Changing a minibinder against a Bacillales aminopeptidase

The target is an aminopeptidase from Bacillales, possibly a single domain of it: MYLNNYAKVIVNVGVTVEKGDLIKINFSSEHLPLVREISKEAYKNGAQFVSLSLRDSEIEKCRVRYLEDDFLEVYRNP

The starting minibinder is: SIETYLLLVKLKKDDEETLIKITVIREDNGNITLDIGPGDEEDEELFEDDNYYSVSFEEDGETVTIKMKKLN

Here is the predicted structure of the unmutated complex.
Amino acid sequence: MYLNNYAKVIVNVGVTVEKGDLIKINFSSEHLPLVREISKEAYKNGAQFVSLSLRDSEIEKCRVRYLEDDFLEVYRNP
Amino acid sequence: SIETYLLLVKLKKDDEETLIKITVIREDNGNITLDIGPGDEEDEELFEDDNYYSVSFEEDGETVTIKMKKLN
Repeated sequence: MYLNNYAKVIVNVGVTVEKGDLIKINFSSEHLPLVREISKEAYKNGAQFVSLSLRDSEIEKCRVRYLEDDFLEVYRNP
Repeated sequence: SIETYLLLVKLKKDDEETLIKITVIREDNGNITLDIGPGDEEDEELFEDDNYYSVSFEEDGETVTIKMKKLN
């Protein structure tokens, strides 16, 4: 599988995961298949934990949409 | 201390190219954060800079090239 080969290069050459590392991956939904392969390779290299944080464009649109209606006041960022 | 790296991953297959941008933050305590997203036009220009460390692999007409740059 070509995605697995990409993940191996990224993890072994690019990021260089070491035993015991704690890894957080922020990503967009279109990259989820690659993120899964990266996570697998990270665990194979001894990562202690891999945490995934998905950025979803539909949910981001919802936040912008609702904030414009109700939360555009100057003091909403205390 | 915190070390930040940019990985630009380019896939070449059948005259198609895809650029993926990975920002890597490595902390002294063993915490690693990856931010994965699409590469943009600025990232394409950075990819052509030969001053970066570069590793390439080829299999069945598909080439994966990774360029890495320390950001701080």

Nothing here was measured in a lab; every structure and outcome is a computed prediction.

1. Does L11F sacrifice binding strength? No, predicted strength improves, and this variant becomes the baseline. On the binder's first strand, Phe11 rests against the target's helical Tyr6 as leucine did, and its ring may fit that aromatic neighbor better. The binder's Tyr53 also gains contact with target Val13, while its Glu62 stops packing against target Tyr2.

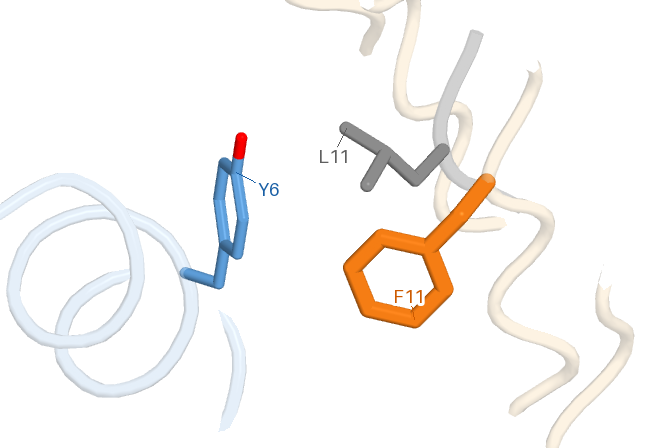
L11F beside Tyr6, with the old side chain gray, the new one orange and the target's residues blue. Throughout, dashed lines are the polar contacts of just the one model drawn; the description keeps to bonds found in a majority of the models.

2. Is the interaction with the target likely to be reinforced by Y53H? No, it is likely left as is, and Tyr53 stays. The smaller, more polar histidine on the fourth strand loses tyrosine's contact with the target's Val13, which suggests that this contact contributes little.

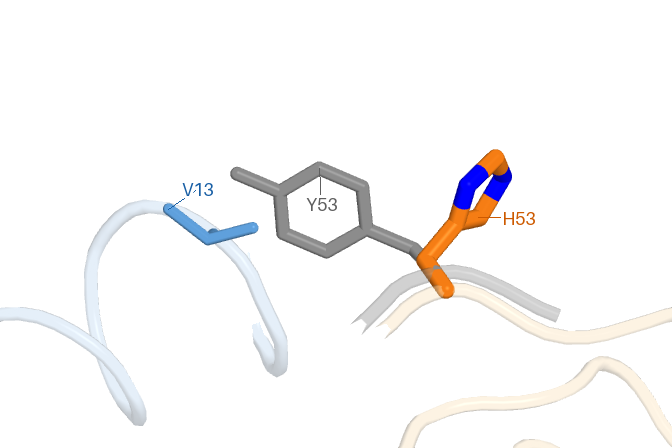
Y53H and the target's Val13.

3. True or false: the I66L variant binds less tightly than the baseline? False; predicted binding is roughly equal, so Ile66 stays. Both isomers pack against the target's Val9 from the fifth strand, and added packing between binder Glu62 and target Tyr6 brings no evident benefit.

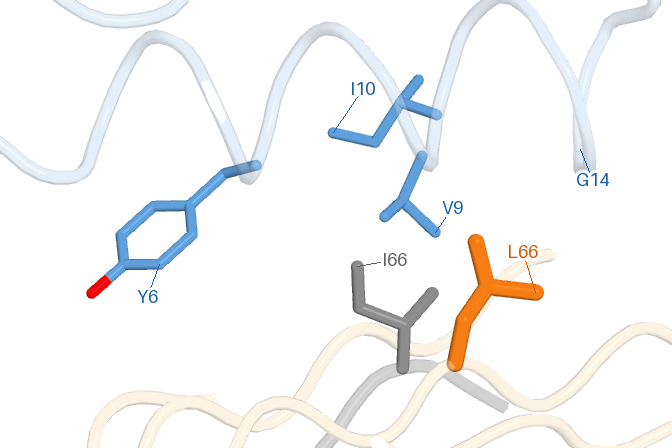
I66L with the target's Tyr6, Val9, Ile10 and Gly14.

4. If L34Q were adopted, would it be worth keeping? No, predicted binding declines sharply. Leu34, on the third strand, packs against the target's Val15 and Ile25, while its backbone pairs with Lys24 and Asn26 of a target strand. Glutamine retains only a backbone hydrogen bond to Lys24. The binder shifts, making new contacts but pulling its Leu7, Ile22 and Val24 off the target's helix. A polar amide probably suits this greasy site poorly.

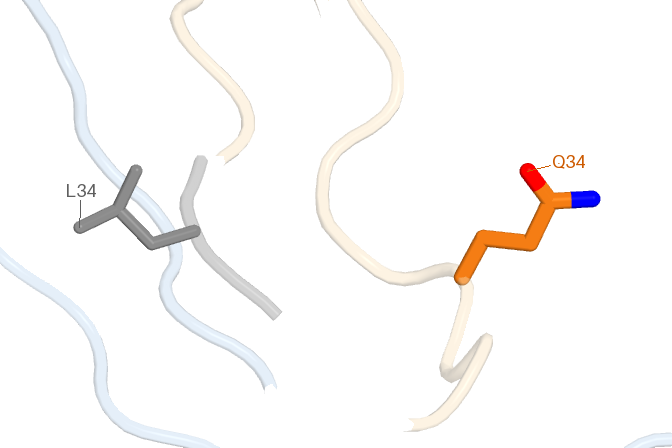
L34Q, with the old binder laid onto the new pose and no target residue near enough to draw.

5. Does R26Y make this a weaker binder? No, predicted binding is about unchanged, and Arg26 stays. From the second strand, arginine forms a salt bridge with the target's Asp21 and hydrogen bonds to the backbone of Val15 and Thr16. Tyrosine keeps only the Thr16 bond, so the positive charge appears dispensable here.

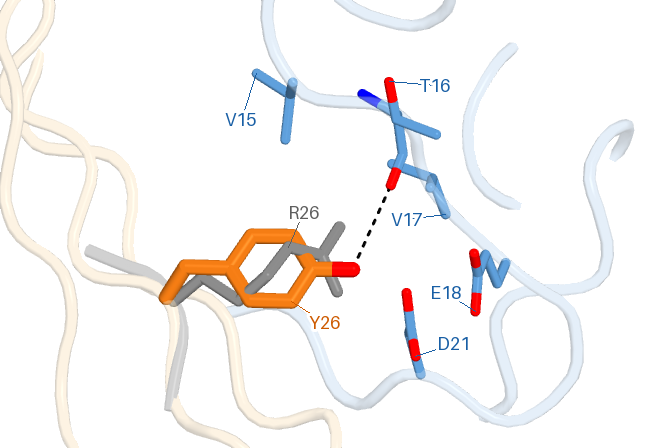
R26Y with the target's Val15, Thr16, Glu18 and Asp21.

6. Does K13V+I32V+G37S cost binding strength? No, predicted strength is preserved, but without a gain the baseline stands. On the third strand, the shorter Val32 loses packing against the target's Val15 and Ile23, yet still touches Asp21 and pairs its backbone with Leu22 and Lys24. Binder position 13 has no lasting contact either way, and position 37 only grazes the target.

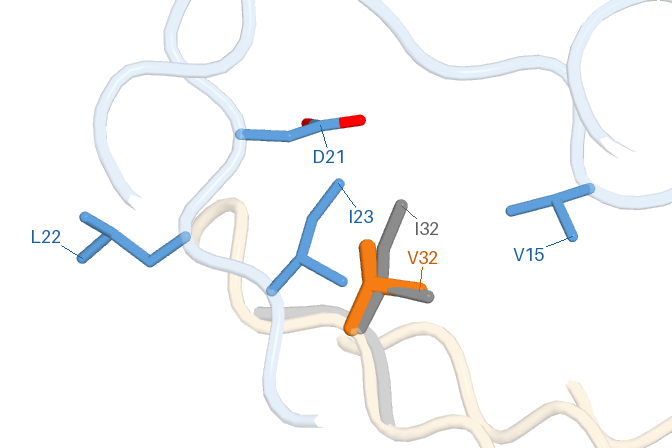
I32V with the target's Val15, Asp21, Leu22 and Ile23.

7. Is L34D likely to reinforce the interaction? No, it likely undermines it severely, and Leu34 stays. Aspartate loses leucine's packing and backbone pairing and merely brushes the target's Lys24. The binder shifts much as it did with glutamine. Since neutral and charged replacements fare alike, the likely cause is the loss of hydrophobic packing.

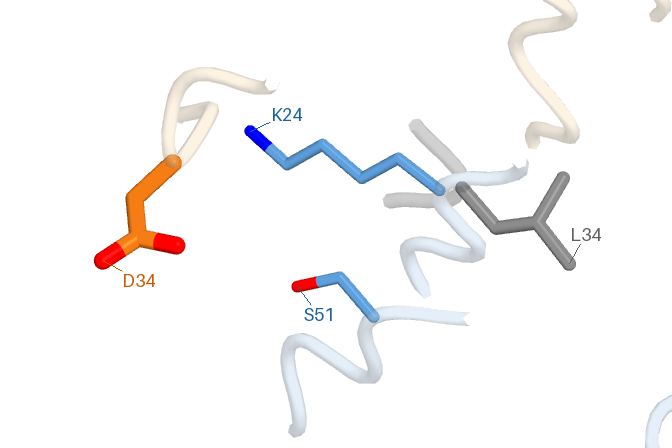
L34D with the target's Lys24 and Ser51, the old binder laid onto the new pose.

8. True or false: G37E loosens binding relative to the baseline? False; the two are predicted to bind about equally, and Gly37 stays. Like glycine, glutamate on the third strand hardly reaches the target's His31 and Arg55, and it forms no salt bridge. The binder's Pro38 gains contact with His31, to little apparent effect.

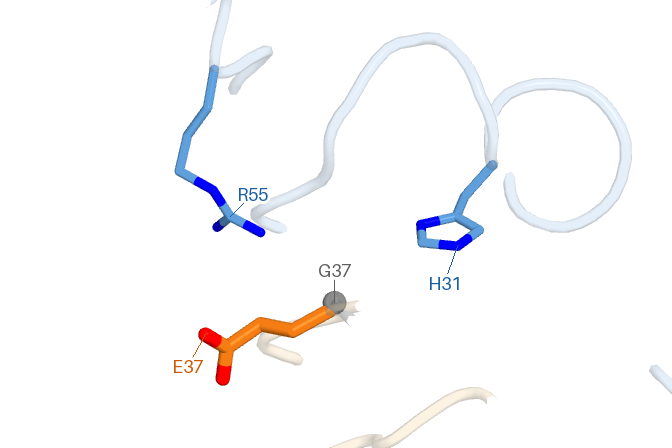
G37E near the target's His31 and Arg55.

9. Would E3S+I32V+M68K be worth keeping? Yes, predicted binding improves, and all three changes enter the baseline. On the fifth strand, Lys68 keeps methionine's packing against the target's Gly14 and adds hydrogen bonds to Thr16 and the backbone of Val13 and Gly14. An amine suits the exposed carbonyls at a helix end, which may explain the gain, though no variant isolates it. Val32 again sheds some packing, and position 3 has no steady contact before or after. Elsewhere, the binder's Arg26 trades its bond to target Val15 for a salt bridge with Glu18, while binder Leu34 and Ile66 reach target Ile23 and Ile10, respectively.

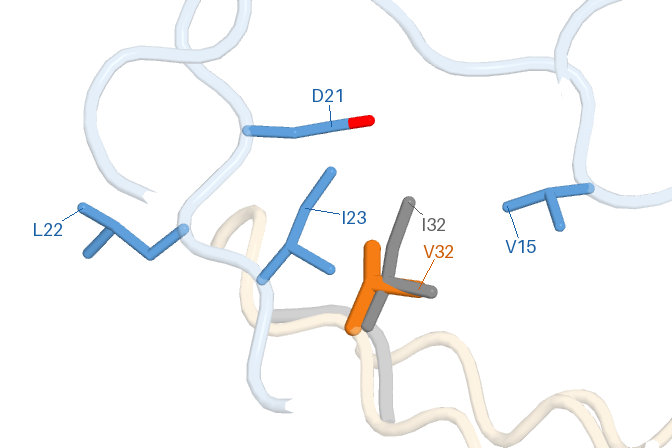
I32V with the target's Val15, Asp21, Leu22 and Ile23.

10. Does T33Q weaken the binder's hold? No, predicted binding is essentially unchanged, so Thr33 stays. Both residues only skim the target's Lys24 and Asn26. Side chains alternate along a strand, so position 33 probably points away from the hydrophobic face that holds the binder's Val32 and Leu34.

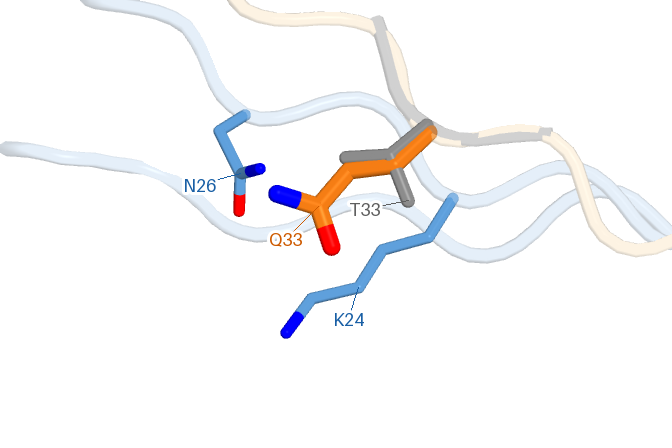
T33Q beside the target's Lys24 and Asn26.

11. Is binding strength sacrificed with D35A? No, it is predicted to hold, and the baseline keeps Asp35. Alanine gives up the third strand's salt bridge to the target's Arg55 and only brushes Asn26. The bridge may be worth little because water competes for exposed charges.

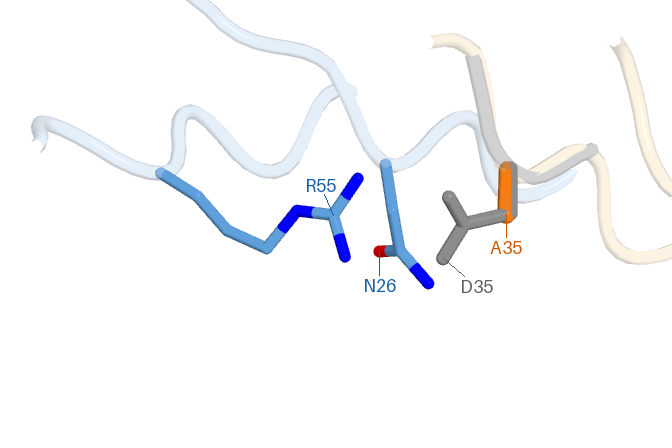
D35A with the target's Asn26 and Arg55.

12. Is I36V likely to strengthen the interaction? No, it likely leaves it as is, and Ile36 stays. One carbon shorter, valine loses contact with the target's Ile25 but still packs against His31 and keeps the backbone hydrogen bonds to Asn26 and Arg55. Those remaining contacts seem sufficient.

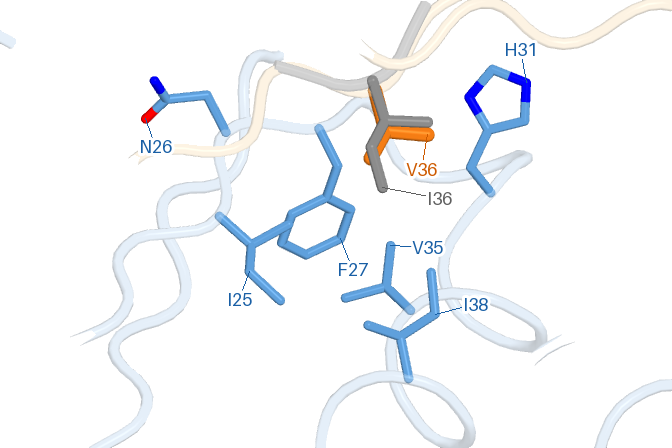
I36V with the target's Ile25, Asn26, Phe27 and His31.

13. True or false: the T33V variant binds less tightly than the baseline? False; predicted binding is about level, and Thr33 remains. Replacing the hydroxyl with a methyl leaves the same faint contact with the target's Lys24 and Asn26, again suggesting a tolerant position.

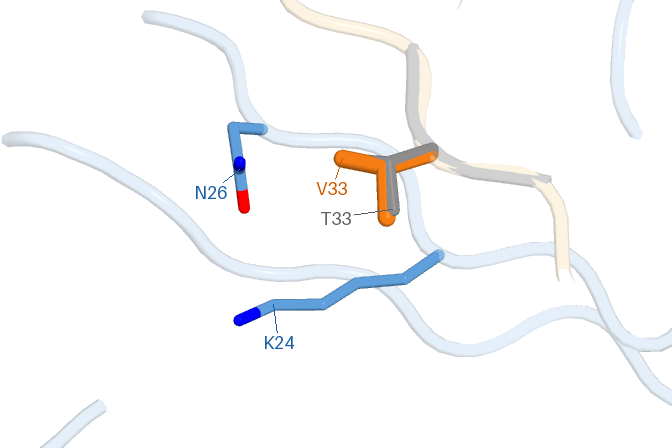
T33V beside the target's Lys24 and Asn26.

14. If I66L were adopted on the present baseline, would it be worth keeping? Yes, predicted binding improves, and Leu66 is carried forward. Isoleucine packs against the target's Val9 and Ile10; leucine also reaches Gly14, and binder Val55 gains contact with target Val13. The same change made little difference in variant 3, so its value seems to depend on the changes adopted since, perhaps the nearby Lys68.

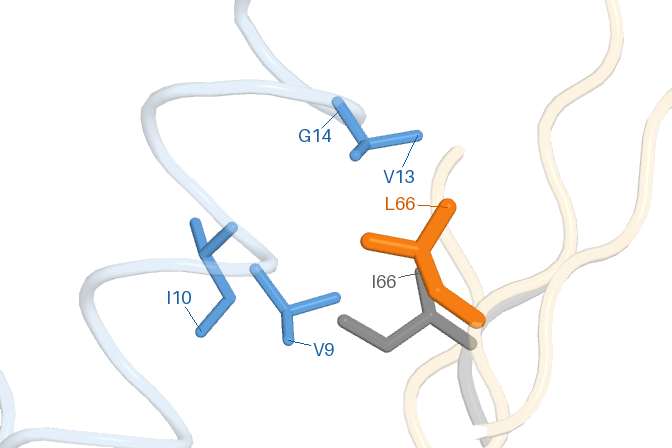
I66L with the target's Val9, Ile10, Val13 and Gly14.

15. Does F11Y+E62F+L66Q make this a weaker binder? Yes, a much weaker one by prediction, and the baseline stands. Gln66 replaces leucine's packing along the target's helix with a hydrogen bond to the backbone of Gly14, and binder Lys68 loses its bond to target Val13. On the fifth strand, Phe62 exchanges glutamate's Tyr2 contact and Tyr6 hydrogen bond for packing against the target's Asn5, Tyr6 and Val9. Binder Tyr11 still rests on target Tyr6. A polar residue at hydrophobic position 66 is a plausible cause, but the three effects cannot be separated.

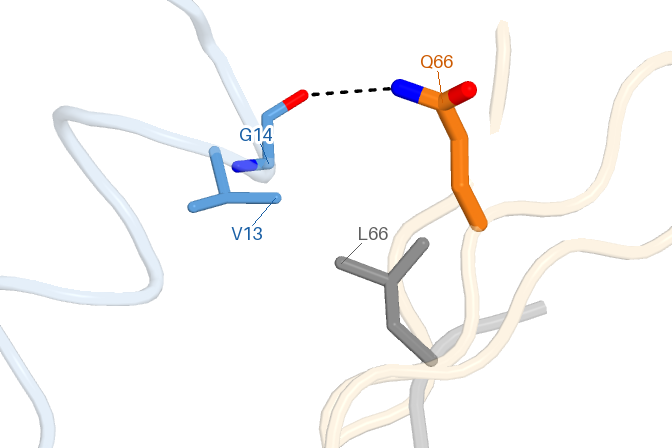
L66Q with the target's Val13 and Gly14, the old binder laid onto the new pose.

16. Does F11W+R26L+T33D sacrifice binding strength? Yes, a great deal of predicted strength is lost, and none of the changes is kept. Leu26 cannot make arginine's salt bridges with the target's Glu18 and Asp21 or its hydrogen bond to Thr16. The bulkier Trp11 still packs against target Tyr6, and Asp33 gains a hydrogen bond to target Asn26. Tyrosine at 26 was tolerated earlier and kept the Thr16 bond, so losing all polar contact there may matter, although either of the other changes could be responsible.

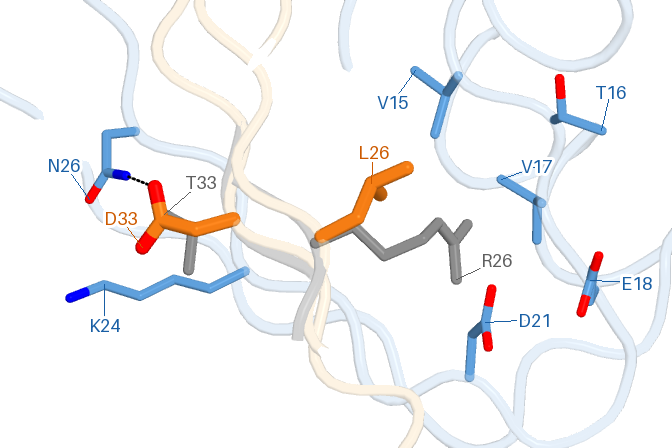
R26L+T33D with the target's Val15, Thr16, Glu18, Asp21, Lys24 and Asn26.

The best design is variant 14, which carries E3S+L11F+I32V+I66L+M68K. It has a confidently modelled interface and is predicted to bind far better than the starting minibinder.

Its sequence is: SISTYLLLVKFKKDDEETLIKITVIREDNGNVTLDIGPGDEEDEELFEDDNYYSVSFEEDGETVTLKKKKLN

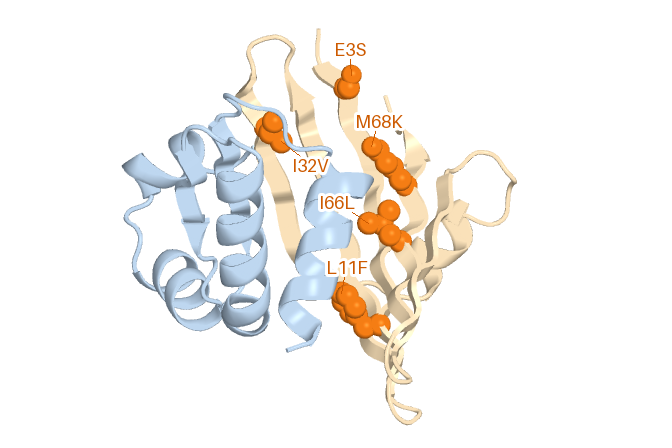
The whole final complex, with the target pale blue, the binder pale orange and the side chains that differ from the start as orange spheres.

For this target, the predictions favor a binder that pairs its third strand with the target's Leu22 to Asn26 and lays hydrophobic side chains over the helix from Tyr6 to Val15. Binder Leu34 is the clearest anchor, with Phe11 preferred over leucine against target Tyr6, and Leu66 preferred against target Val9, Ile10 and Gly14 in the later baseline. Isoleucine or valine serves at binder positions 32 and 36.

Near the end of that helix, the predictions appear to favor hydrogen-bond donors: lysine at binder position 68, and arginine or tyrosine at 26. Positions 33, 35, 37 and 53 tolerate the single changes tried, and the salt bridge to target Arg55 seems optional. The predictions argue most clearly against a polar or charged side chain at 34. Glutamine at 66 and leucine at 26 also warrant caution, though each was seen only alongside other changes.